Editing a minibinder against a bacterial ABM domain-containing protein

The binder covers a surface where helical residues of the target, a bacterial ABM domain-containing protein, lie beside a loop. The helical part presents two arginines, a tyrosine and a histidine, while the loop carries a glutamate among prolines and hydrophobic side chains. All structures and binding outcomes here are computed, not measured.

Target sequence: MITEHALLPVIPGREEDFEAAFAQARHIIASMPGFLAMSLSRSIESPQTYLLLVEWESLEDHTVGFRGSPGYQQWRSTLHRFYEPFPVVEHFETVSAAPKAAS

Starting binder, 74 residues: QPLYTLRERVLRMGRNNGGLDPEEKKRLATALEAARTLEEFKAVMARYAEKLKISPDGQDWLEDAWKEHLAAQQ

Folding the sequences together gives this model.
Amino acid sequence: MITEHALLPVIPGREEDFEAAFAQARHIIASMPGFLAMSLSRSIESPQTYLLLVEWESLEDHTVGFRGSPGYQQWRSTLHRFYEPFPVVEHFETVSAAPKAAS
Amino acid sequence: QPLYTLRERVLRMGRNNGGLDPEEKKRLATALEAARTLEEFKAVMARYAEKLKISPDGQDWLEDAWKEHLAAQQ
Repeated sequence: MITEHALLPVIPGREEDFEAAFAQARHIIASMPGFLAMSLSRSIESPQTYLLLVEWESLEDHTVGFRGSPGYQQWRSTLHRFYEPFPVVEHFETVSAAPKAAS
Repeated sequence: QPLYTLRERVLRMGRNNGGLDPEEKKRLATALEAARTLEEFKAVMARYAEKLKISPDGQDWLEDAWKEHLAAQQ
């Protein structure tokens, strides 16, 4: 399991437009082979910054599968215009996790 | 708020573009502004490839900014 991580610097003043565009685009990535989960979070301290987390079965599901798909081109055309500068995208292997204990 | 121009985007590139100093960024921006074809754009990017540590997706982002620059010249 691989976590894709990016801090997304959204052009100031375009945050609501970005969120609307993301809501439409998220279905593209969610339909991809190897997709497991995603979240988009807005930074409290820096409200133009967003945290994107995507869980994949493998690194190549993102970097080859999604990146080489027609869906990536739609994702690119829908979302990239909101970033300034382009975000650093990183990948992590999960080594420890703890769900909330059942009450 | 208006989108940033191609020059502004190049000059504002940060840590993900590696070792370009401000003068190198200015030269890159000027060269990209002068490029009229995708071949010319790619040749400029190739000239800076060793120092410019931009991801494939970041290259797409810069190409899209360059296409917007060309469209604005009409």

At the start, Asp57, Asp60 and Asp64 in the binder's fourth helix face the target's Arg67 and Arg76, and binder Trp61 lies against the loop. Arg9 and Arg12, in the binder's first helix, pair with target Glu84. Every edit is to the binder, and each candidate is compared with the parent sequence, the best design so far.

1. Q: What comes of changing arginine 9 to glutamine in the first helix? A: The edit is predicted to impair binding. A salt bridge to target Glu84 gives way to a hydrogen bond and packing against Glu84 and Pro85, and binder Tyr4 loses touch with Glu84. A neutral side chain seems a poor substitute for the charge pair.

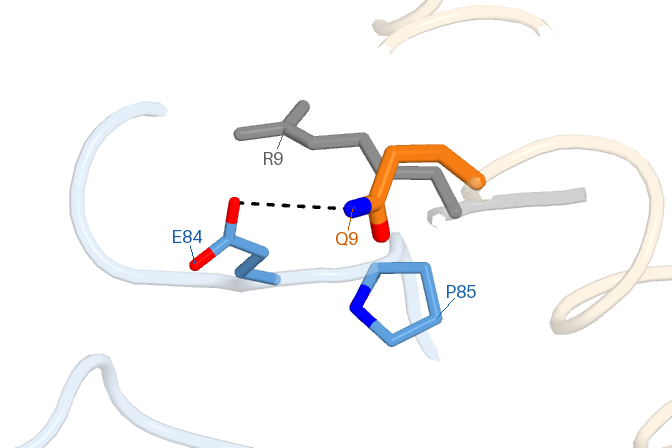
Arginine 9 to glutamine near target Glu84 and Pro85, with the old side chain gray, the new one orange and target residues blue. Dashes in these pictures mark polar contacts in a single prediction; the description keeps to bonds found in a majority of the models.

2. Q: What about tyrosine 4 to methionine in the opening loop, with proline 56 to threonine in the fourth helix? A: Together they are predicted to impair binding. Thr56 keeps the backbone hydrogen bond to target Arg67 and adds another hydrogen bond there, but Met4 gives up the tyrosine's packing against target Glu84. Either edit could be responsible.

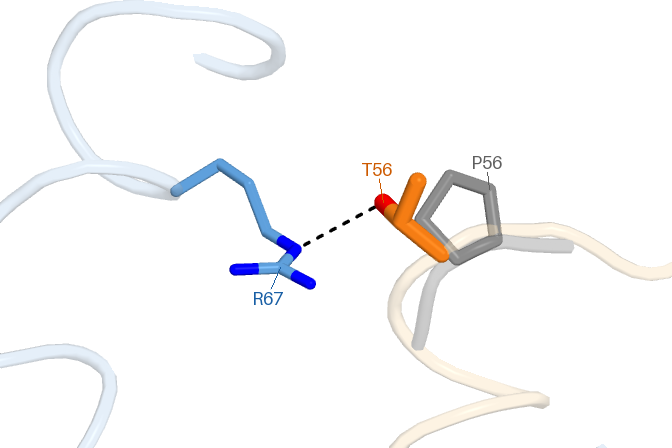
Proline 56 to threonine beside target Arg67.

3. Q: How does arginine 9 to lysine fare alongside aspartate 64 to asparagine? A: This candidate is predicted to impair binding severely. The original residues form salt bridges with target Glu84 and Arg76, respectively. Lysine keeps its charge with less reach and asparagine is neutral, so both links may suffer, but the binder cannot be placed reliably enough to tell.

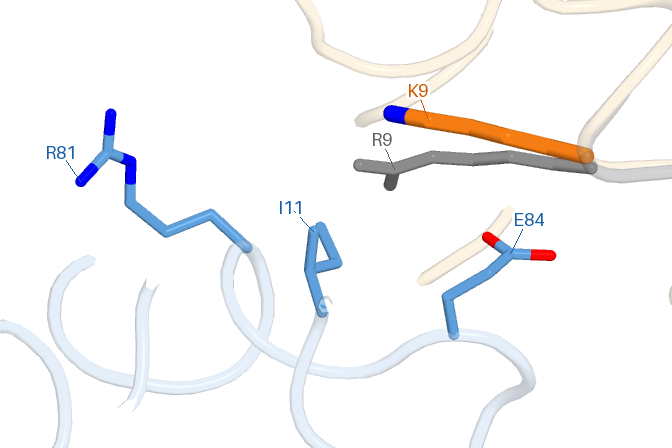
Arginine 9 to lysine, with target Ile11, Arg81 and Glu84.

4. Q: What follows from proline 56 to arginine and aspartate 57 to asparagine? A: The pair is predicted to impair binding greatly, leaving no trustworthy model of the complex. In the parent sequence, both positions engage target Arg67. Removing a negative charge while adding a positive one plausibly makes that arginine an unfavorable neighbor.

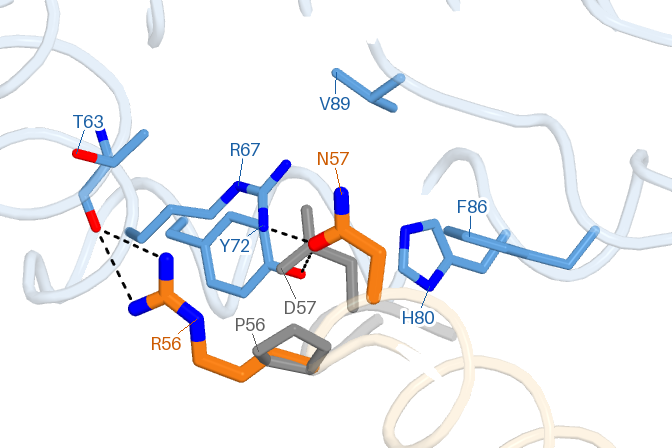
Proline 56 to arginine and aspartate 57 to asparagine, with target residues including Arg67, Tyr72 and Phe86.

5. Q: What happens with arginine 12 to lysine and asparagine 16 to isoleucine, both in the first helix? A: Predicted binding is about unchanged, so the parent sequence stays. Both new side chains rest against target Pro85, replacing position 12's salt bridge to Glu84 and position 16's contact with Val88. That bridge appears dispensable, at least when other packing is available.

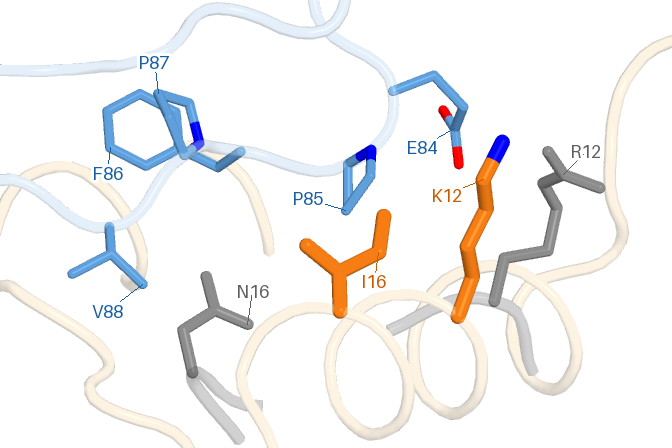
Arginine 12 to lysine and asparagine 16 to isoleucine along target Glu84 through Val88.

6. Q: And a charge swap in that helix, glutamate 8 to lysine with arginine 12 to glutamate? A: The swap is predicted to impair binding. Glu8 only grazes target Glu84, whereas Arg12 pairs with it, and neither replacement holds a lasting target contact. Repulsion between the new Glu12 and target Glu84 is one possible cause.

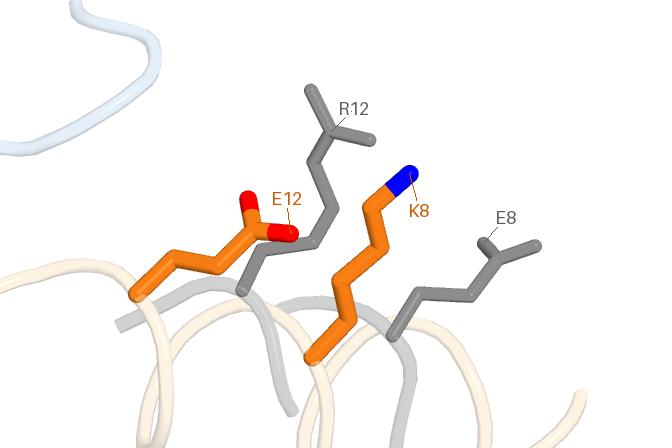
Glutamate 8 to lysine and arginine 12 to glutamate on the binder.

7. Q: What does aspartate 64 to tryptophan do in the fourth helix? A: It is predicted to impair binding. The salt bridge to target Arg76 disappears, and the large ring finds no stable partner. The binder shifts, losing hydrogen bonds from its Pro56 and Asp60 to target Arg67, Tyr72 and Arg76. Asp64 therefore seems to help hold this helix in position.

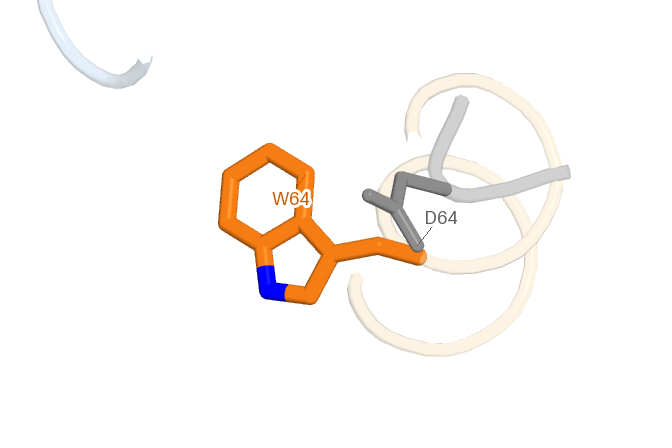
Aspartate 64 to tryptophan on the binder.

8. Q: How does the fourth helix respond to glycine 58 to isoleucine? A: This edit is predicted to impair binding sharply. Gly58 just brushes target Phe86, and a branched side chain may not fit there. With no dependable bound arrangement for the candidate, crowding remains an inference.

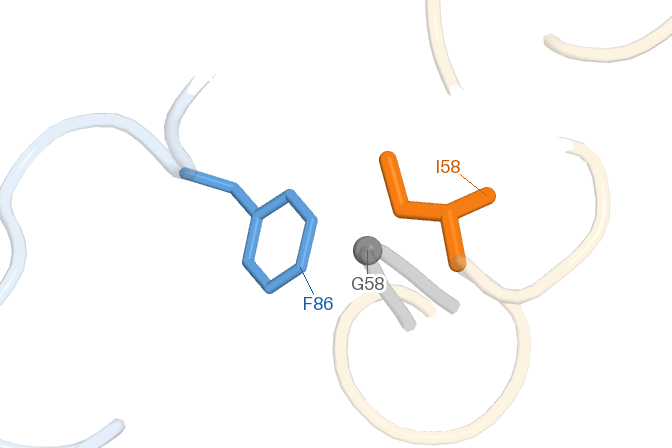
Glycine 58 to isoleucine beside target Phe86.

9. Q: What is the effect of aspartate 57 to glutamine? A: The change is predicted to impair binding. Gln57 lies against target Arg67, Tyr72 and Phe86, but lacks aspartate's salt bridge to Arg67 and hydrogen bond to Tyr72. Filling the space is apparently only part of this position's job.

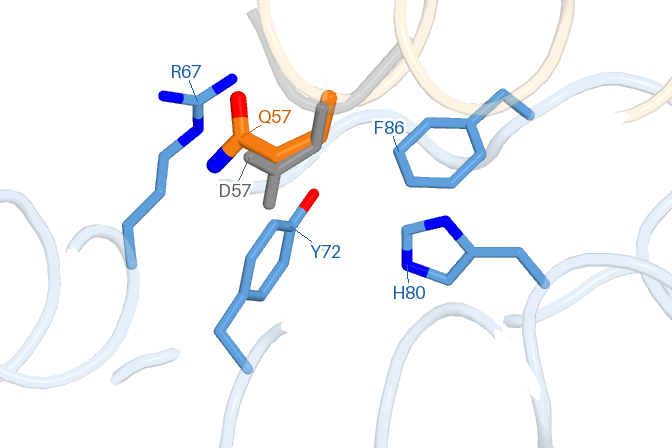
Aspartate 57 to glutamine among target Arg67, Tyr72, His80 and Phe86.

10. Q: What about aspartate 57 to valine with glutamate 63 to tryptophan, further along the same helix? A: These edits are predicted to impair binding severely, and the binder's placement becomes uncertain. They remove the acid paired with target Arg67 and another lying near Arg76. Hydrophobic replacements probably suit this positive patch poorly.

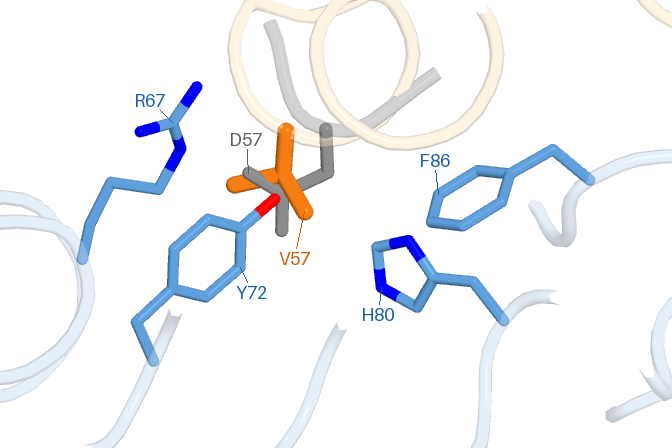
Aspartate 57 to valine, with target Arg67, Tyr72, His80 and Phe86.

11. Q: How do glutamate 8 to lysine and aspartate 64 to tryptophan behave together? A: The combination is predicted to impair binding greatly. It removes the acid bridging to target Arg76, and no reliable complex emerges. The tryptophan alone costs less, suggesting that Lys8 adds harm here, though Glu8's marginal target contact does not explain why.

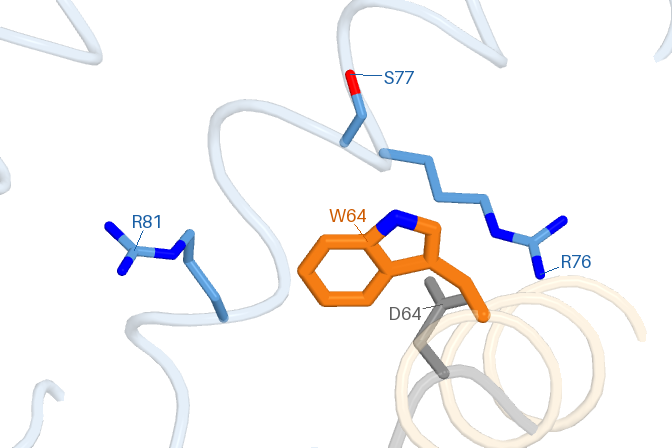
Aspartate 64 to tryptophan, with target Arg76, Ser77 and Arg81.

12. Q: What comes of lysine 42 to glutamate in the third helix, with aspartate 57 to glutamate? A: This candidate is predicted to improve binding and becomes the parent sequence. Glu57 keeps the salt bridge to target Arg67 and the packing against Tyr72 and Phe86. Its longer chain also lies along Arg67, although the hydrogen bond to Tyr72 goes. Position 42 has no steady target contact before or after, and the two contributions cannot be separated.

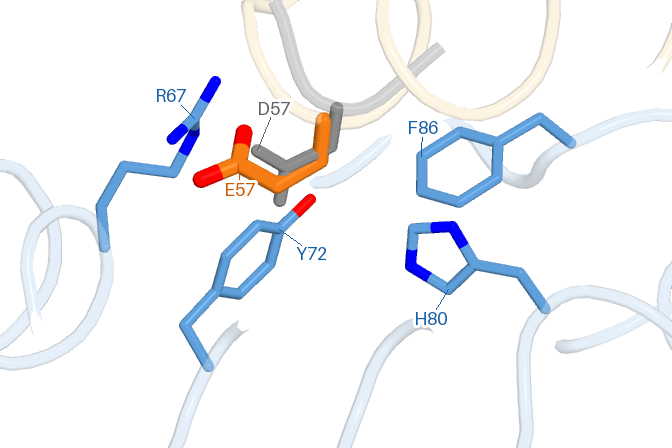
Aspartate 57 to glutamate among target Arg67, Tyr72, His80 and Phe86.

13. Q: What does arginine 12 to tyrosine do in this background? A: It is predicted to impair binding sharply. Tyr12 touches target Glu84 but loses arginine's salt bridge there and its contact with Pro85. Binder Leu3 gains packing against target Ile11, Arg14 and Phe82. Since candidate 5 tolerates losing the bridge, the bulky ring's fit may be the greater problem.

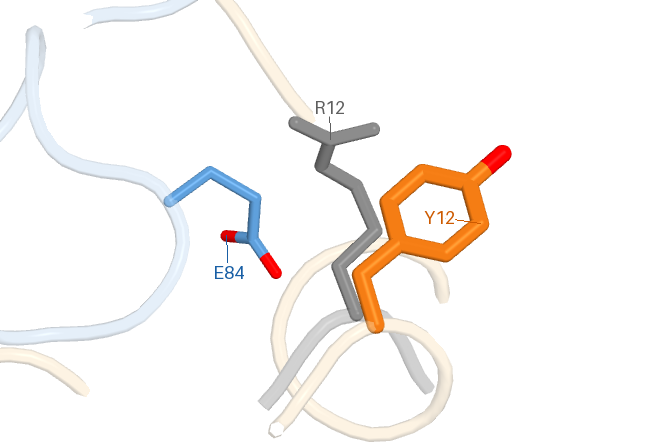
Arginine 12 to tyrosine beside target Glu84.

14. Q: And glutamate 57 to leucine? A: Leucine is predicted to impair binding severely. It leaves target Arg67, Tyr72 and Phe86 for His80 and Pro87, while binder Trp61 loses contact with target Glu84. As with glutamine, the salt bridge is gone, which supports a preference for an acid here.

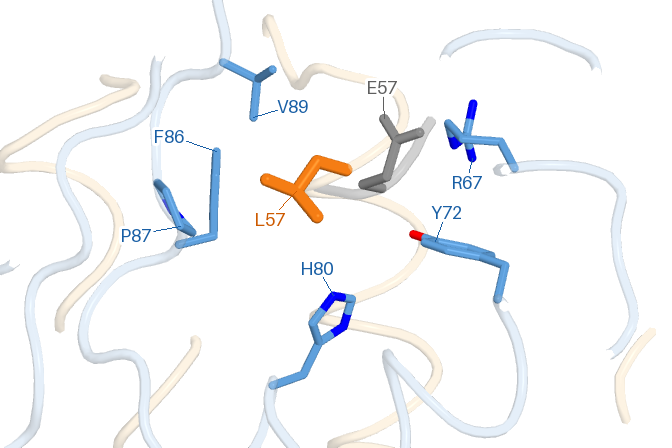
Glutamate 57 to leucine, with target residues including Arg67, His80 and Pro87.

15. Q: How does arginine 12 to histidine fare with lysine 25 to tryptophan in the second helix? A: The pair is predicted to improve binding, and both edits carry forward. His12 trades the salt bridge for a hydrogen bond to target Glu84 and nestles against Glu84 and Pro85. Its compact polar ring may fit where tyrosine does not. Neither residue at position 25 holds a target contact, but an indirect contribution remains possible.

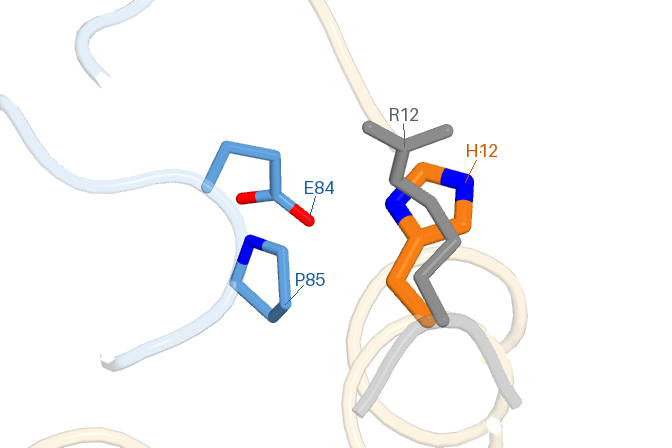
Arginine 12 to histidine beside target Glu84 and Pro85.

16. Q: What follows from leucine 3 to tyrosine in the opening loop, with glutamate 57 to serine? A: This candidate is predicted to impair binding greatly and has no convincing bound structure. Leu3 only skims target Ile11, whereas Glu57 pairs with target Arg67. Short, neutral serine is the likelier cause, though the edits are not tested apart.

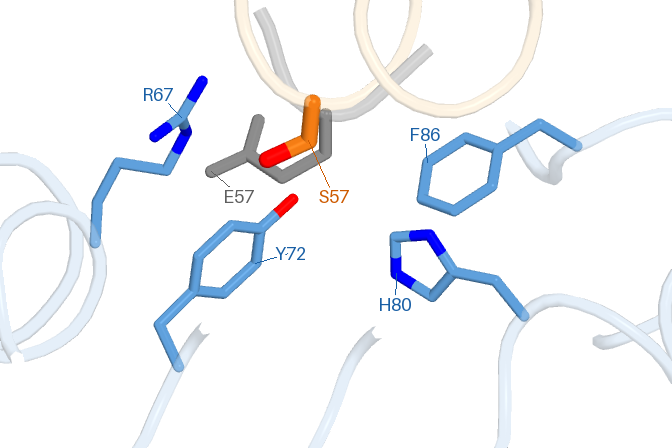
Glutamate 57 to serine, with target Arg67, Tyr72, His80 and Phe86.

17. Q: What is the effect of lysine 26 to aspartate in the second helix? A: The edit is predicted to improve binding and joins the parent sequence. Neither side chain makes lasting contact with the target, although binder Asn16 now rests against target Pro85. The contacts offer no direct explanation; overall charge or a subtle change in the fold might contribute.

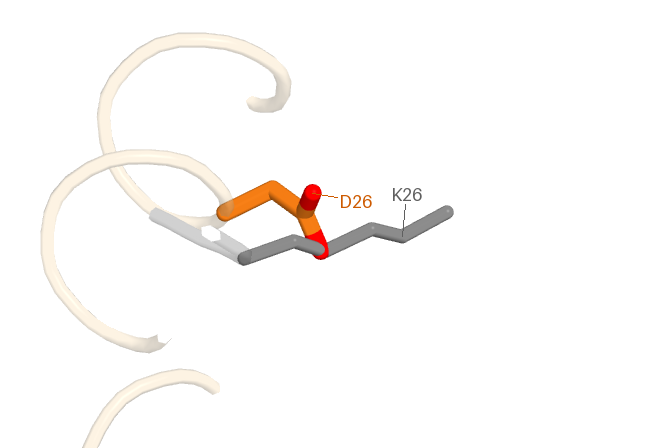
Lysine 26 to aspartate on the binder.

18. Q: What about leucine 3 to arginine, with asparagine 17 to methionine in the first helix? A: Together they are predicted to impair binding, and neither is kept. Arg3 turns a glancing contact with target Ile11 into packing and hydrogen-bonds to the backbone of target Pro12. Met17 loses asparagine's faint contact with target Val88. These changes do not account for the decline.

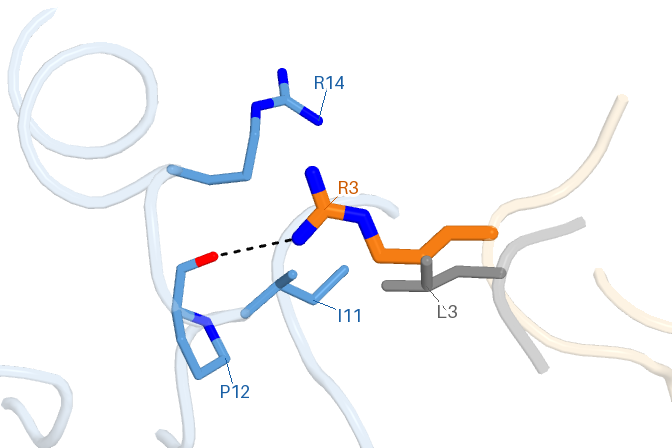
Leucine 3 to arginine near target Ile11, Pro12 and Arg14.

The best design is candidate 17, which is predicted to bind far better than the start. It carries arginine 12 to histidine, lysine 25 to tryptophan, lysine 26 to aspartate, lysine 42 to glutamate and aspartate 57 to glutamate.

Final sequence: QPLYTLRERVLHMGRNNGGLDPEEWDRLATALEAARTLEEFEAVMARYAEKLKISPEGQDWLEDAWKEHLAAQQ

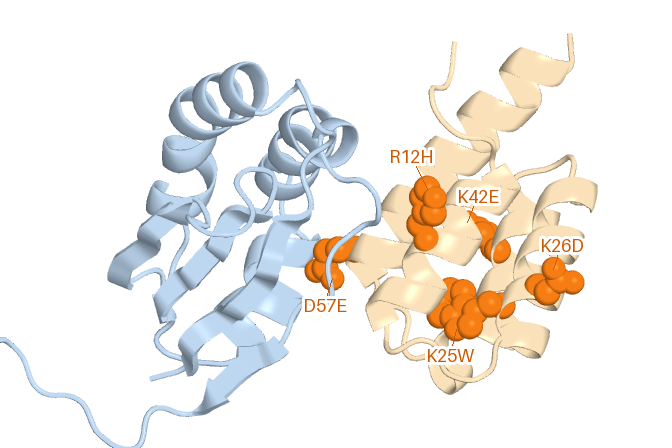
The final complex, with the target pale blue, the binder pale orange and side chains that differ from the start as orange spheres.

The predictions favor an acidic fourth helix facing the target's arginines. Binder Glu57 pairs with Arg67, Asp60 with both Arg67 and Arg76, and Glu63 and Asp64 with Arg76. Binder Trp61 lies against target His80, Glu84, Pro85 and Phe86 and hydrogen-bonds to the target backbone. Asp60 and Trp61 look central, though no candidate edits them.

Around target Glu84 and Pro85, the favored binder has tyrosine at position 4 for packing, arginine at 9 for a salt bridge, and a polar residue such as histidine at 12 that touches both. Away from the interface, aspartate is favored at 26, while Trp25 and Glu42 are supported only as members of pairs. The predictions argue against neutral residues at binder positions 57 and 64, glutamine at 9, tyrosine or possibly glutamate at 12, and a bulky replacement for Gly58.